Minibinder design against a bacterial MaoC family dehydratase

Target, a bacterial MaoC family dehydratase: MTNPWTSVPSVRRCGAPNPSRRASTVVDYDPALIGKVFEITEPVTVTPEMIRNFCEALGETNPLYTDEQAAKNGPYGGIVAPPAFAITFRNGRHFFQNIPRFGRSGFDAGKDVEFVSPIRPGDQVTLNSSVKEIYEKTGRSGSMVFVVVRSTLKNQRGEVVAHIDHRFMHRA

Starting minibinder: MLFYRPKRVPPSLRPAYEANHPILRLDPIERRGDETFYRARARYRDADGKEKEATGIVVLEEIEV

Folding the sequences together gives this model.
């Protein structure tokens, strides 16, 4: 079977993979999926109670997150959620229907969270999800395909407040 | 819409959460009903540009809002 490596326009004509490249086998998927937003959730309105509940679970006492008067005079001009509050948002119930599948099932292989800007009471937050990356990793027990889905959290002004990268592992 | 109610976020992670643009990694370790236990690693850079790390156990409960 001709693989895509031999069809890449290049002065290199041998069939041997470049050793510095990650993939020696090609994961078959539609490349147009990369970066294409497949789900935007209904907005969640952030309430003061949501922020207080998170602060209580964290044991957070910093007045920037817990004391309206102190926060008003602080760098944000009002209460903001602690940065990690972003972990409390979840994609919609149809999230997995839009993720490419490889083999029988995916396994939750963790999340990476990047905090960008503060979440405030009254914000309306949506999760805007797209496939960020699909890659293969080979190990002692064989091949694994990883699908990374990036959920970008945006407020009502279109500002990014966080990114959550969901990693799913599939055994080939 | 589904949401995660935090059941436990350990105080040892607070400094990592307050660093400029912290990266929080949550690795699942166990599920008990609607609760998932994560090993959390928060990696961030301090004011001197040095990489710091805080770790702990986070428990999130799936709820509908």
């Amino acid at each position: 079977m001709t693989n895509p490596w031999t069809s890449v326009p290049s002065v290199r004509r041998c069939g041997a993979p470049n050793p510095s490249r990650r993939a020696s086998t090609v994961v078959d998927y539609d490349p147009a999926l990369i970066g294409k937003v497949f789900e935007i959730t209904e907005p969640v309105t952030v309430t003061p109670e949501m922020i207080r509940n998170f602060c209580e679970a964290l044991g957070e006492t910093n007045p920037l997150y817990t004391d309206e008067q102190a926060a008003k005079n602080g760098p944000y001009g009002g209460i903001v959620a602690p940065p990690a509050f972003a972990i409390t948002f979840r994609n919609g119930r149809h999230f997995f229907q839009n993720i490419p599948r490889f083999g029988r099932s995916g396994f939750d292989a963790g999340k990476d969270v990047e905090f960008v800007s503060p979440i405030r009471p009254g914000d309306q937050v949506t999760l805007n999800s797209s496939v960020k990356e699909i890659y293969e990793k080979t190990g002692r027990s064989g091949s694994m395909v990883f699908v990374v889905v990036r959920s970008t959290l945006k407020n009502q002004r279109g500002e990014v407040v966080a990114h959550i990268d969901h990693r799913f592992m599939h055994r080939a | 819409m589904l949401f995660y109610r935090p059941k436990r976020v350990p105080p040892s992670l607070r400094p990592a959460y307050e660093a400029n643009h912290p990266i929080l990694r949550l690795d699942p370790i166990e599920r008990r009903g609607d609760e998932t236990f994560y090993r959390a690693r928060a990696r961030y850079r301090d004011a001197d540009g040095k990489e710091k790390e805080a770790t702990g156990i986070v428990v999130l409960e799936e709820i509908e809002v």

All structures and binding outcomes here are in silico predictions, not measurements.

Trial 1. Let's talk about L26F. It is predicted to hurt binding. In the binder's second strand, L26 rests against target I87 and makes a backbone hydrogen bond with target K111. The phenylalanine variant cannot be placed reliably on the target, so there are no new contacts to explain the loss. The starting design remains the current lead.

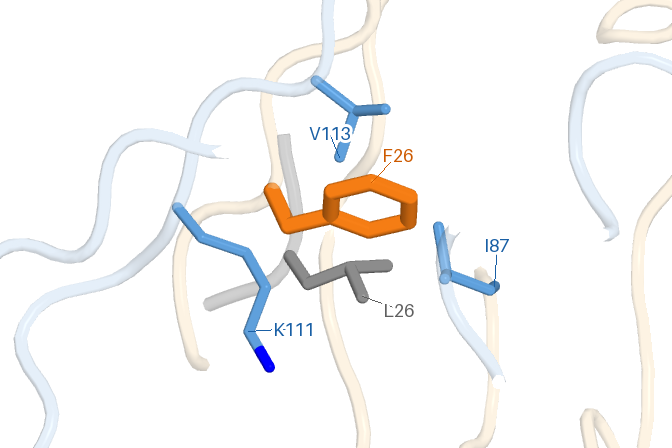
L26F with target I87, K111 and V113, showing the old side chain in gray, the new one in orange and target residues in blue. Throughout, dashed lines are the polar contacts of just the one model drawn; the text goes by what most predictions agree on, which may be fewer bonds.

Trial 2. Re: R25N, the binder is predicted to hold the target more loosely. Binder R25 forms a salt bridge with target D112 but also lies near the positive target R167. Asparagine removes that repulsion and keeps only a hydrogen bond to D112, while the binder's first strand loses packing on target F54, A57 and F89. The salt bridge may be worth more than the repulsion costs. Arginine stays.

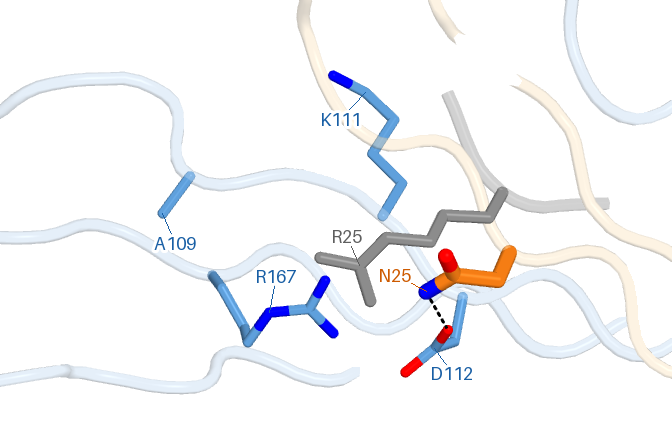
R25N with target A109, K111, D112 and R167.

Trial 3. Scored E18Y. Predicted verdict: loss. E18, in the binder's helix, sits near the like charge of target E60. Tyrosine removes that pairing but only grazes target N62, and binder R14 stops packing against target L58. The ring apparently offers too little in return, and the change is dropped.

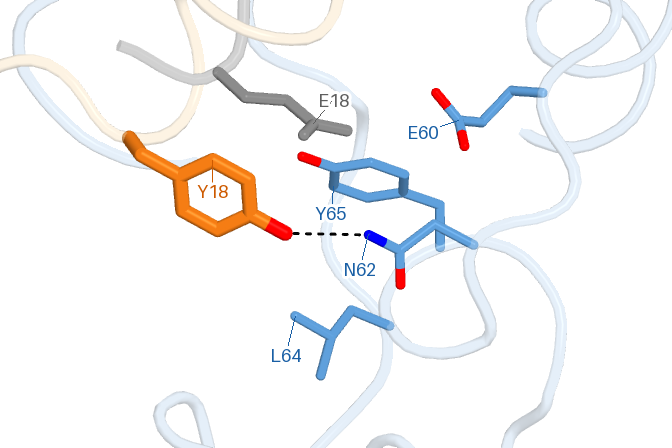
E18Y with target E60, N62, L64 and Y65.

Trial 4. I23T, within the binder's second strand, is predicted to favor binding. Isoleucine only brushes target V113, whereas threonine packs against target E114, plausibly because a small polar side chain suits an acidic neighbor. Binder H21 gains a hydrogen bond to that glutamate, and binder R14 gains one to the backbone of target L58, though some first-strand packing is lost. This design becomes the current lead.

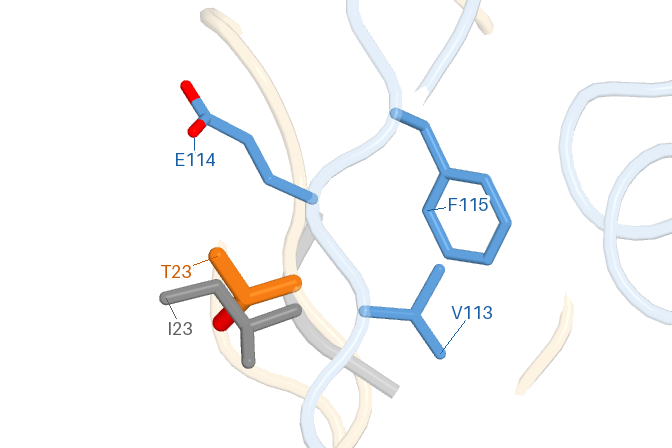
I23T with target V113, E114 and F115.

Trial 5. Let's talk about L2Q/R8I/P15Y/I29Y. Predicted binding is about unchanged. Binder Q2 lies against target R90 as leucine does. Binder position 8 gives up a faint contact with target L58, and position 29 has no stable contact either way. In the helix, binder Y15 replaces proline's light touch on target P83 with a backbone hydrogen bond to target Y65. None of these changes is kept.

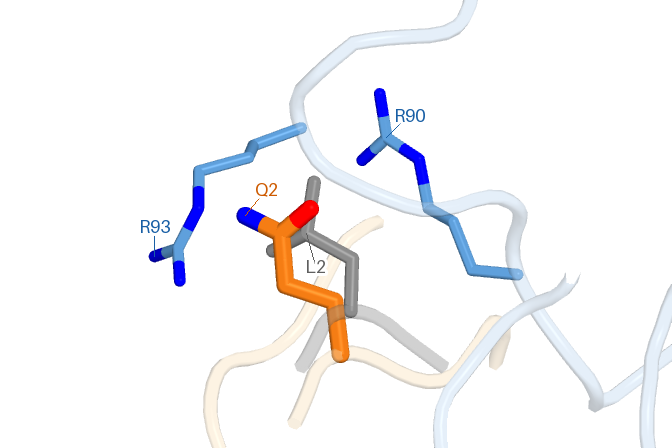
L2Q with target R90 and R93.

Trial 6. Re: I57N, modelled binding is looser. Neither side chain at this position in the binder's fourth strand holds a contact with the target. Still, the binder shifts, and its R14 loses a salt bridge with target E60. The effect looks indirect, perhaps because a polar residue disturbs the binder's own packing. The current lead stands.

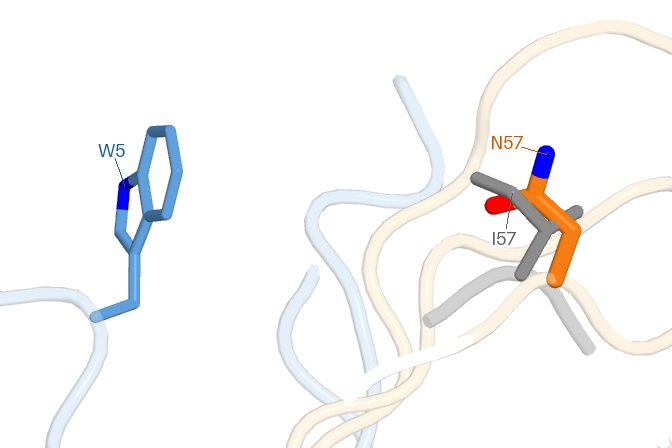
I57N with target W5.

Trial 7. Scored L26V. Predicted verdict: large loss. Valine keeps both the backbone hydrogen bond and the packing that leucine has with target K111, so the local contacts do not explain the drop. Farther away, binder P6 moves from target L58 to A57, and binder H21 loses its hold on target E114. Since phenylalanine also fares worse, this position may need leucine's particular shape. Leucine is retained.

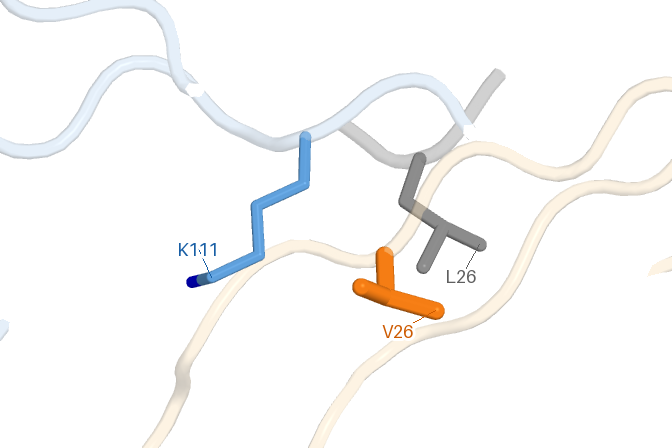
L26V with target K111.

Trial 8. R14M/E18D/Y38F/E62R, spread over the binder's helix and last two strands, has a roughly neutral influence on predicted binding. Binder M14 trades arginine's links to target L58 and E60 for packing on target P83. Binder R62 loses glutamate's salt bridge with target R90, while binder positions 18 and 38 have at most marginal contacts before and after. Both salt bridges seem dispensable in this combination, though opposing effects could be cancelling. The set is not carried forward.

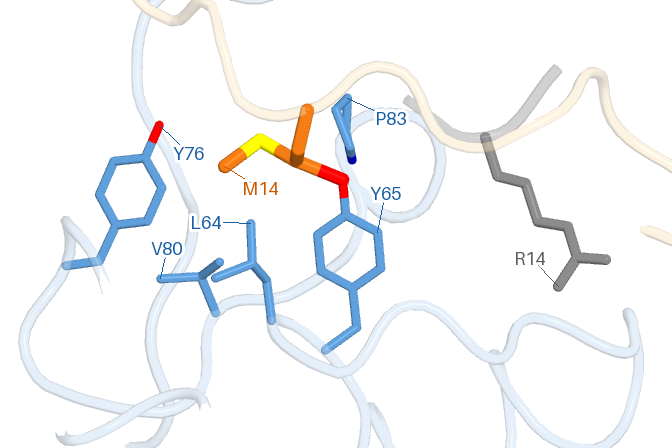
R14M, with the old binder laid onto the new pose, beside target L64, Y65, Y76, V80 and P83.

Trial 9. Let's talk about P6V/P22W/T23M/R39Y. The set is expected to hurt binding. Binder V6 keeps target F54 but exchanges L58 and T88 for I87. Binder W22 keeps its backbone pairing with target F115 and reaches target P83. Binder M23 still meets target E114, and binder position 39 stays out of contact. The pose moves, and hydrogen bonds to target R90 and E114 disappear. No single change can be blamed, and all are dropped.

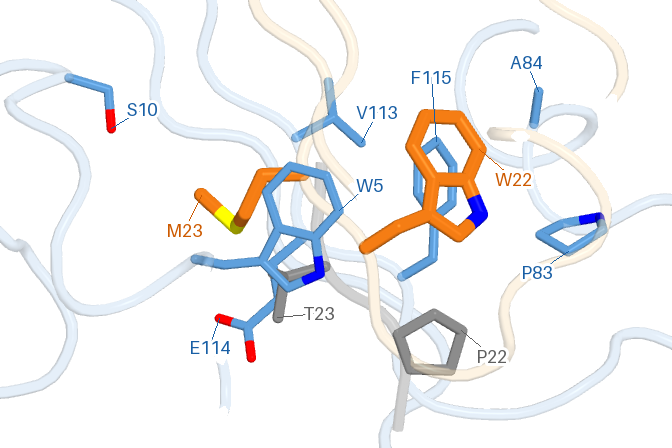
P22W/T23M with target P83, A84, V113, E114 and F115 among the surrounding residues.

Trial 10. Re: H21Y, the computed result is looser binding. At the start of the binder's second strand, H21 hydrogen-bonds to target E114 and packs against both it and target V116. Tyrosine lies against target F115 instead. Histidine's smaller ring probably places a hydrogen-bond donor better for the glutamate. The current lead keeps H21.

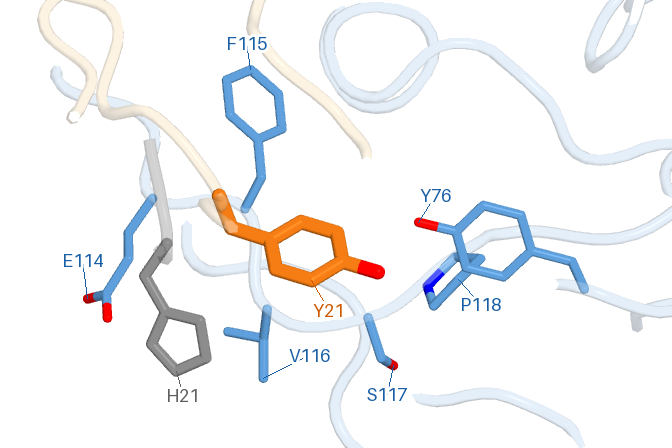
H21Y with target Y76 and E114 through P118.

Trial 11. Scored P22I. Predicted verdict: large loss. Like proline, binder I22 pairs with the backbone of target F115 and packs against that residue, and it adds contact with target P83. The binder shifts, however, and its Y17 loses target P83 and S117. A bulkier side chain here may compete for space with the binder's own helix. The change is discarded.

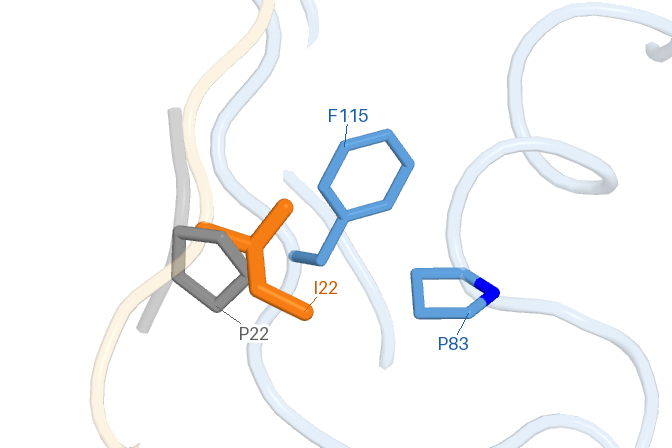
P22I with target P83 and F115.

Trial 12. Y4E, within the binder's first strand, strongly disfavors predicted binding. Binder Y4 pairs with the backbone of target T88, packs against target T88 and R90, and hydrogen-bonds to the latter. Glutamate exchanges all this for a salt bridge with target K111, and the pose changes. A charge pair appears to be a poor substitute for an aromatic residue that anchors the strand. Tyrosine stays.

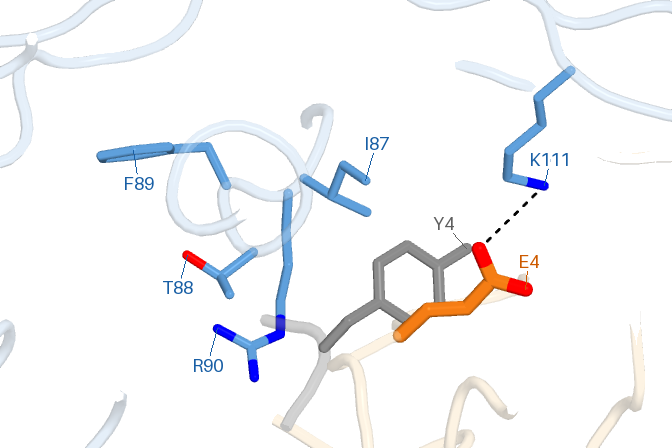
Y4E with target I87, T88, F89, R90 and K111.

Trial 13. Let's talk about P22A. It is predicted to help binding. Alanine preserves proline's backbone pairing and packing with target F115. The binder resettles, bringing its F3 against target M50 and F85 and its M1 against target T41, at the cost of some other first-strand contacts. Alanine may relax proline's backbone constraint without adding the bulk of isoleucine. P22A joins I23T in the current lead.

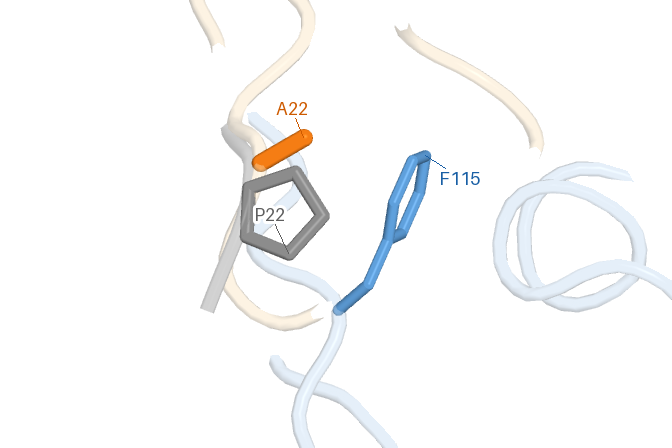
P22A with target F115.

Trial 14. Re: Y17F, the binder is predicted to hold the target more tightly. From the helix, binder Y17 sits in a hydrophobic patch formed by target F54, L58, A84 and I87. Phenylalanine keeps all but F54, along with the backbone hydrogen bond to target A84, and binder P6 regains target L58. These nonpolar surroundings likely suit a ring with no hydroxyl to bury. Y17F is carried forward.

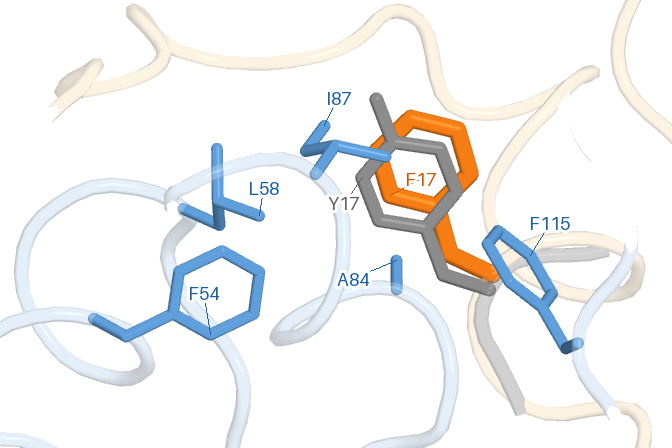
Y17F with target F54, L58, A84, I87 and F115.

Trial 15. Scored R14N. Predicted verdict: large loss. Binder R14 hydrogen-bonds to the backbone of target L58 and forms a salt bridge with target E60. Asparagine instead contacts target P82 and the backbone of A84. The pose shifts, and binder F17 loses its packing on target L58 and I87 and its hydrogen bond to target A84. Methionine is tolerated here in trial 8, albeit with other changes, so a short polar side chain displacing the helix may matter more than the lost charge. Arginine is retained.

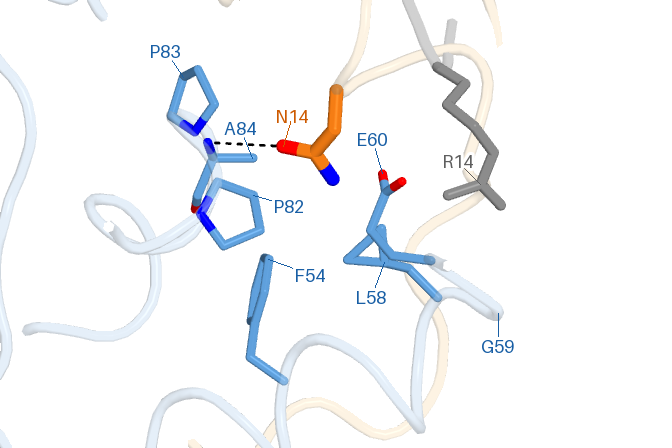
R14N with target F54, L58, G59, E60, P82, P83 and A84.

Trial 16. A22I/T23S/L24M/I63L, within the binder's second and fourth strands, is predicted to strongly disfavor binding. Binder I22 keeps its backbone bond to target F115 but no longer packs there, and binder S23 only skims target E114. Binder M24 adds contact with target F115, and binder L63 gains a backbone hydrogen bond to target R90. In the shifted pose, the helix loses bonds to target E60 and A84. Isoleucine at 22 is a suspect, given trial 11, but this set does not isolate it. The current lead is unchanged.

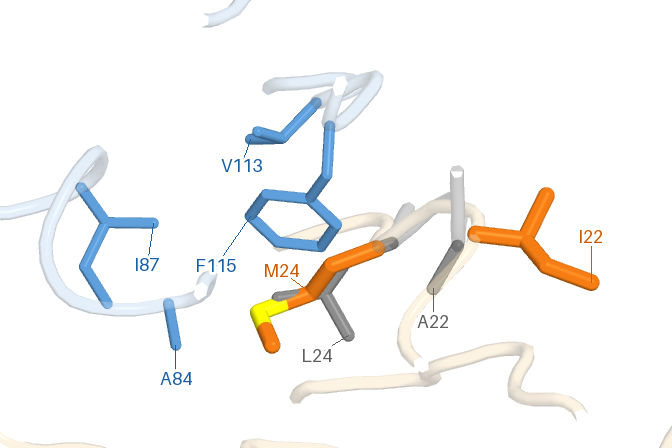
A22I/L24M with target A84, I87, V113 and F115.

Trial 17. Let's talk about L2F/P6I/V9A/P10S. Together they help predicted binding. Where leucine meets only target R90, binder F2 extends along the target loop to G92 and R93, as a flat ring can do beside arginines. Binder I6 keeps proline's contacts with target F54 and L58, binder A9 largely withdraws from target L58, and binder position 10 remains out of contact. Elsewhere, binder L24 and L60 gain packing on target F115 and I87, respectively. The credit cannot be divided, and the whole set enters the current lead.

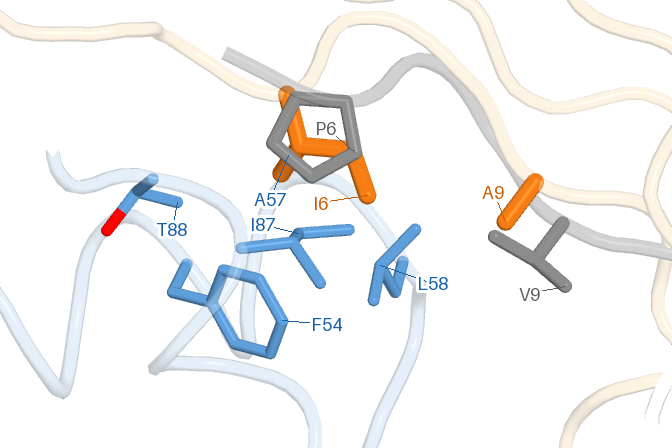
P6I/V9A with target F54, A57, L58, I87 and T88.

Trial 18. Re: L24Y, modelled binding is far looser. Binder L24 pairs with the backbone of target V113 and rests against target F115. Tyrosine packs against target W5 and V113, and its backbone pairs with target K111 instead. The binder moves, losing contacts with target R93, E60 and N62. The larger ring seems to push the paired strands out of register, and the change is dropped.

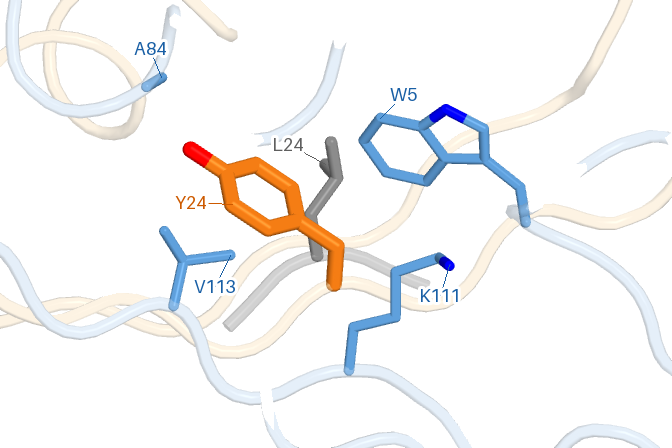
L24Y, with the old binder laid onto the new pose, beside target W5, A84, K111 and V113.

The best design overall comes from trial 17 and carries L2F/P6I/V9A/P10S/Y17F/P22A/I23T. It is predicted to bind far better than the starting design, and its interface is modelled with confidence.

Final minibinder: MFFYRIKRASPSLRPAFEANHATLRLDPIERRGDETFYRARARYRDADGKEKEATGIVVLEEIEV

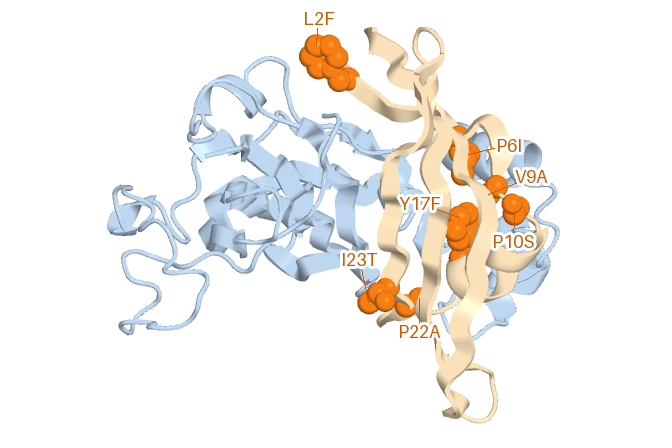
The final complex, with the target in pale blue, the binder in pale orange and side chains that differ from the start as orange spheres.

Against this target, the predictions favor a binder strand, positions 21 to 26, that pairs backbone to backbone with target K111, V113 and F115. Along it they prefer histidine at 21, a small alanine at 22, threonine at 23 beside target E114, leucines at 24 and 26, and arginine at 25 beside target D112.

They also favor hydrophobic cover for target F54, L58, A84 and I87, supplied by binder I6 and the nonpolar ring of F17, with the long binder R14 reaching target L58 and E60. Aromatic residues suit the start of the binder's first strand: Y4 anchors it at target T88 and R90, F3 meets target M50 and F85, and F2 lies along target R90 to R93. Binder F2 and I6 are supported only as part of a combined change. Binder E62 and E64 pair with target R90 and R93, though E62 is replaceable in one combination.

The predictions argue against bulk at binder position 22, tyrosine at 18, 21 or 24, valine or phenylalanine at 26, glutamate at 4, and asparagine at 14, 25 or 57. A new local contact tends not to pay when it disturbs the strand pairing or the seating of the helix.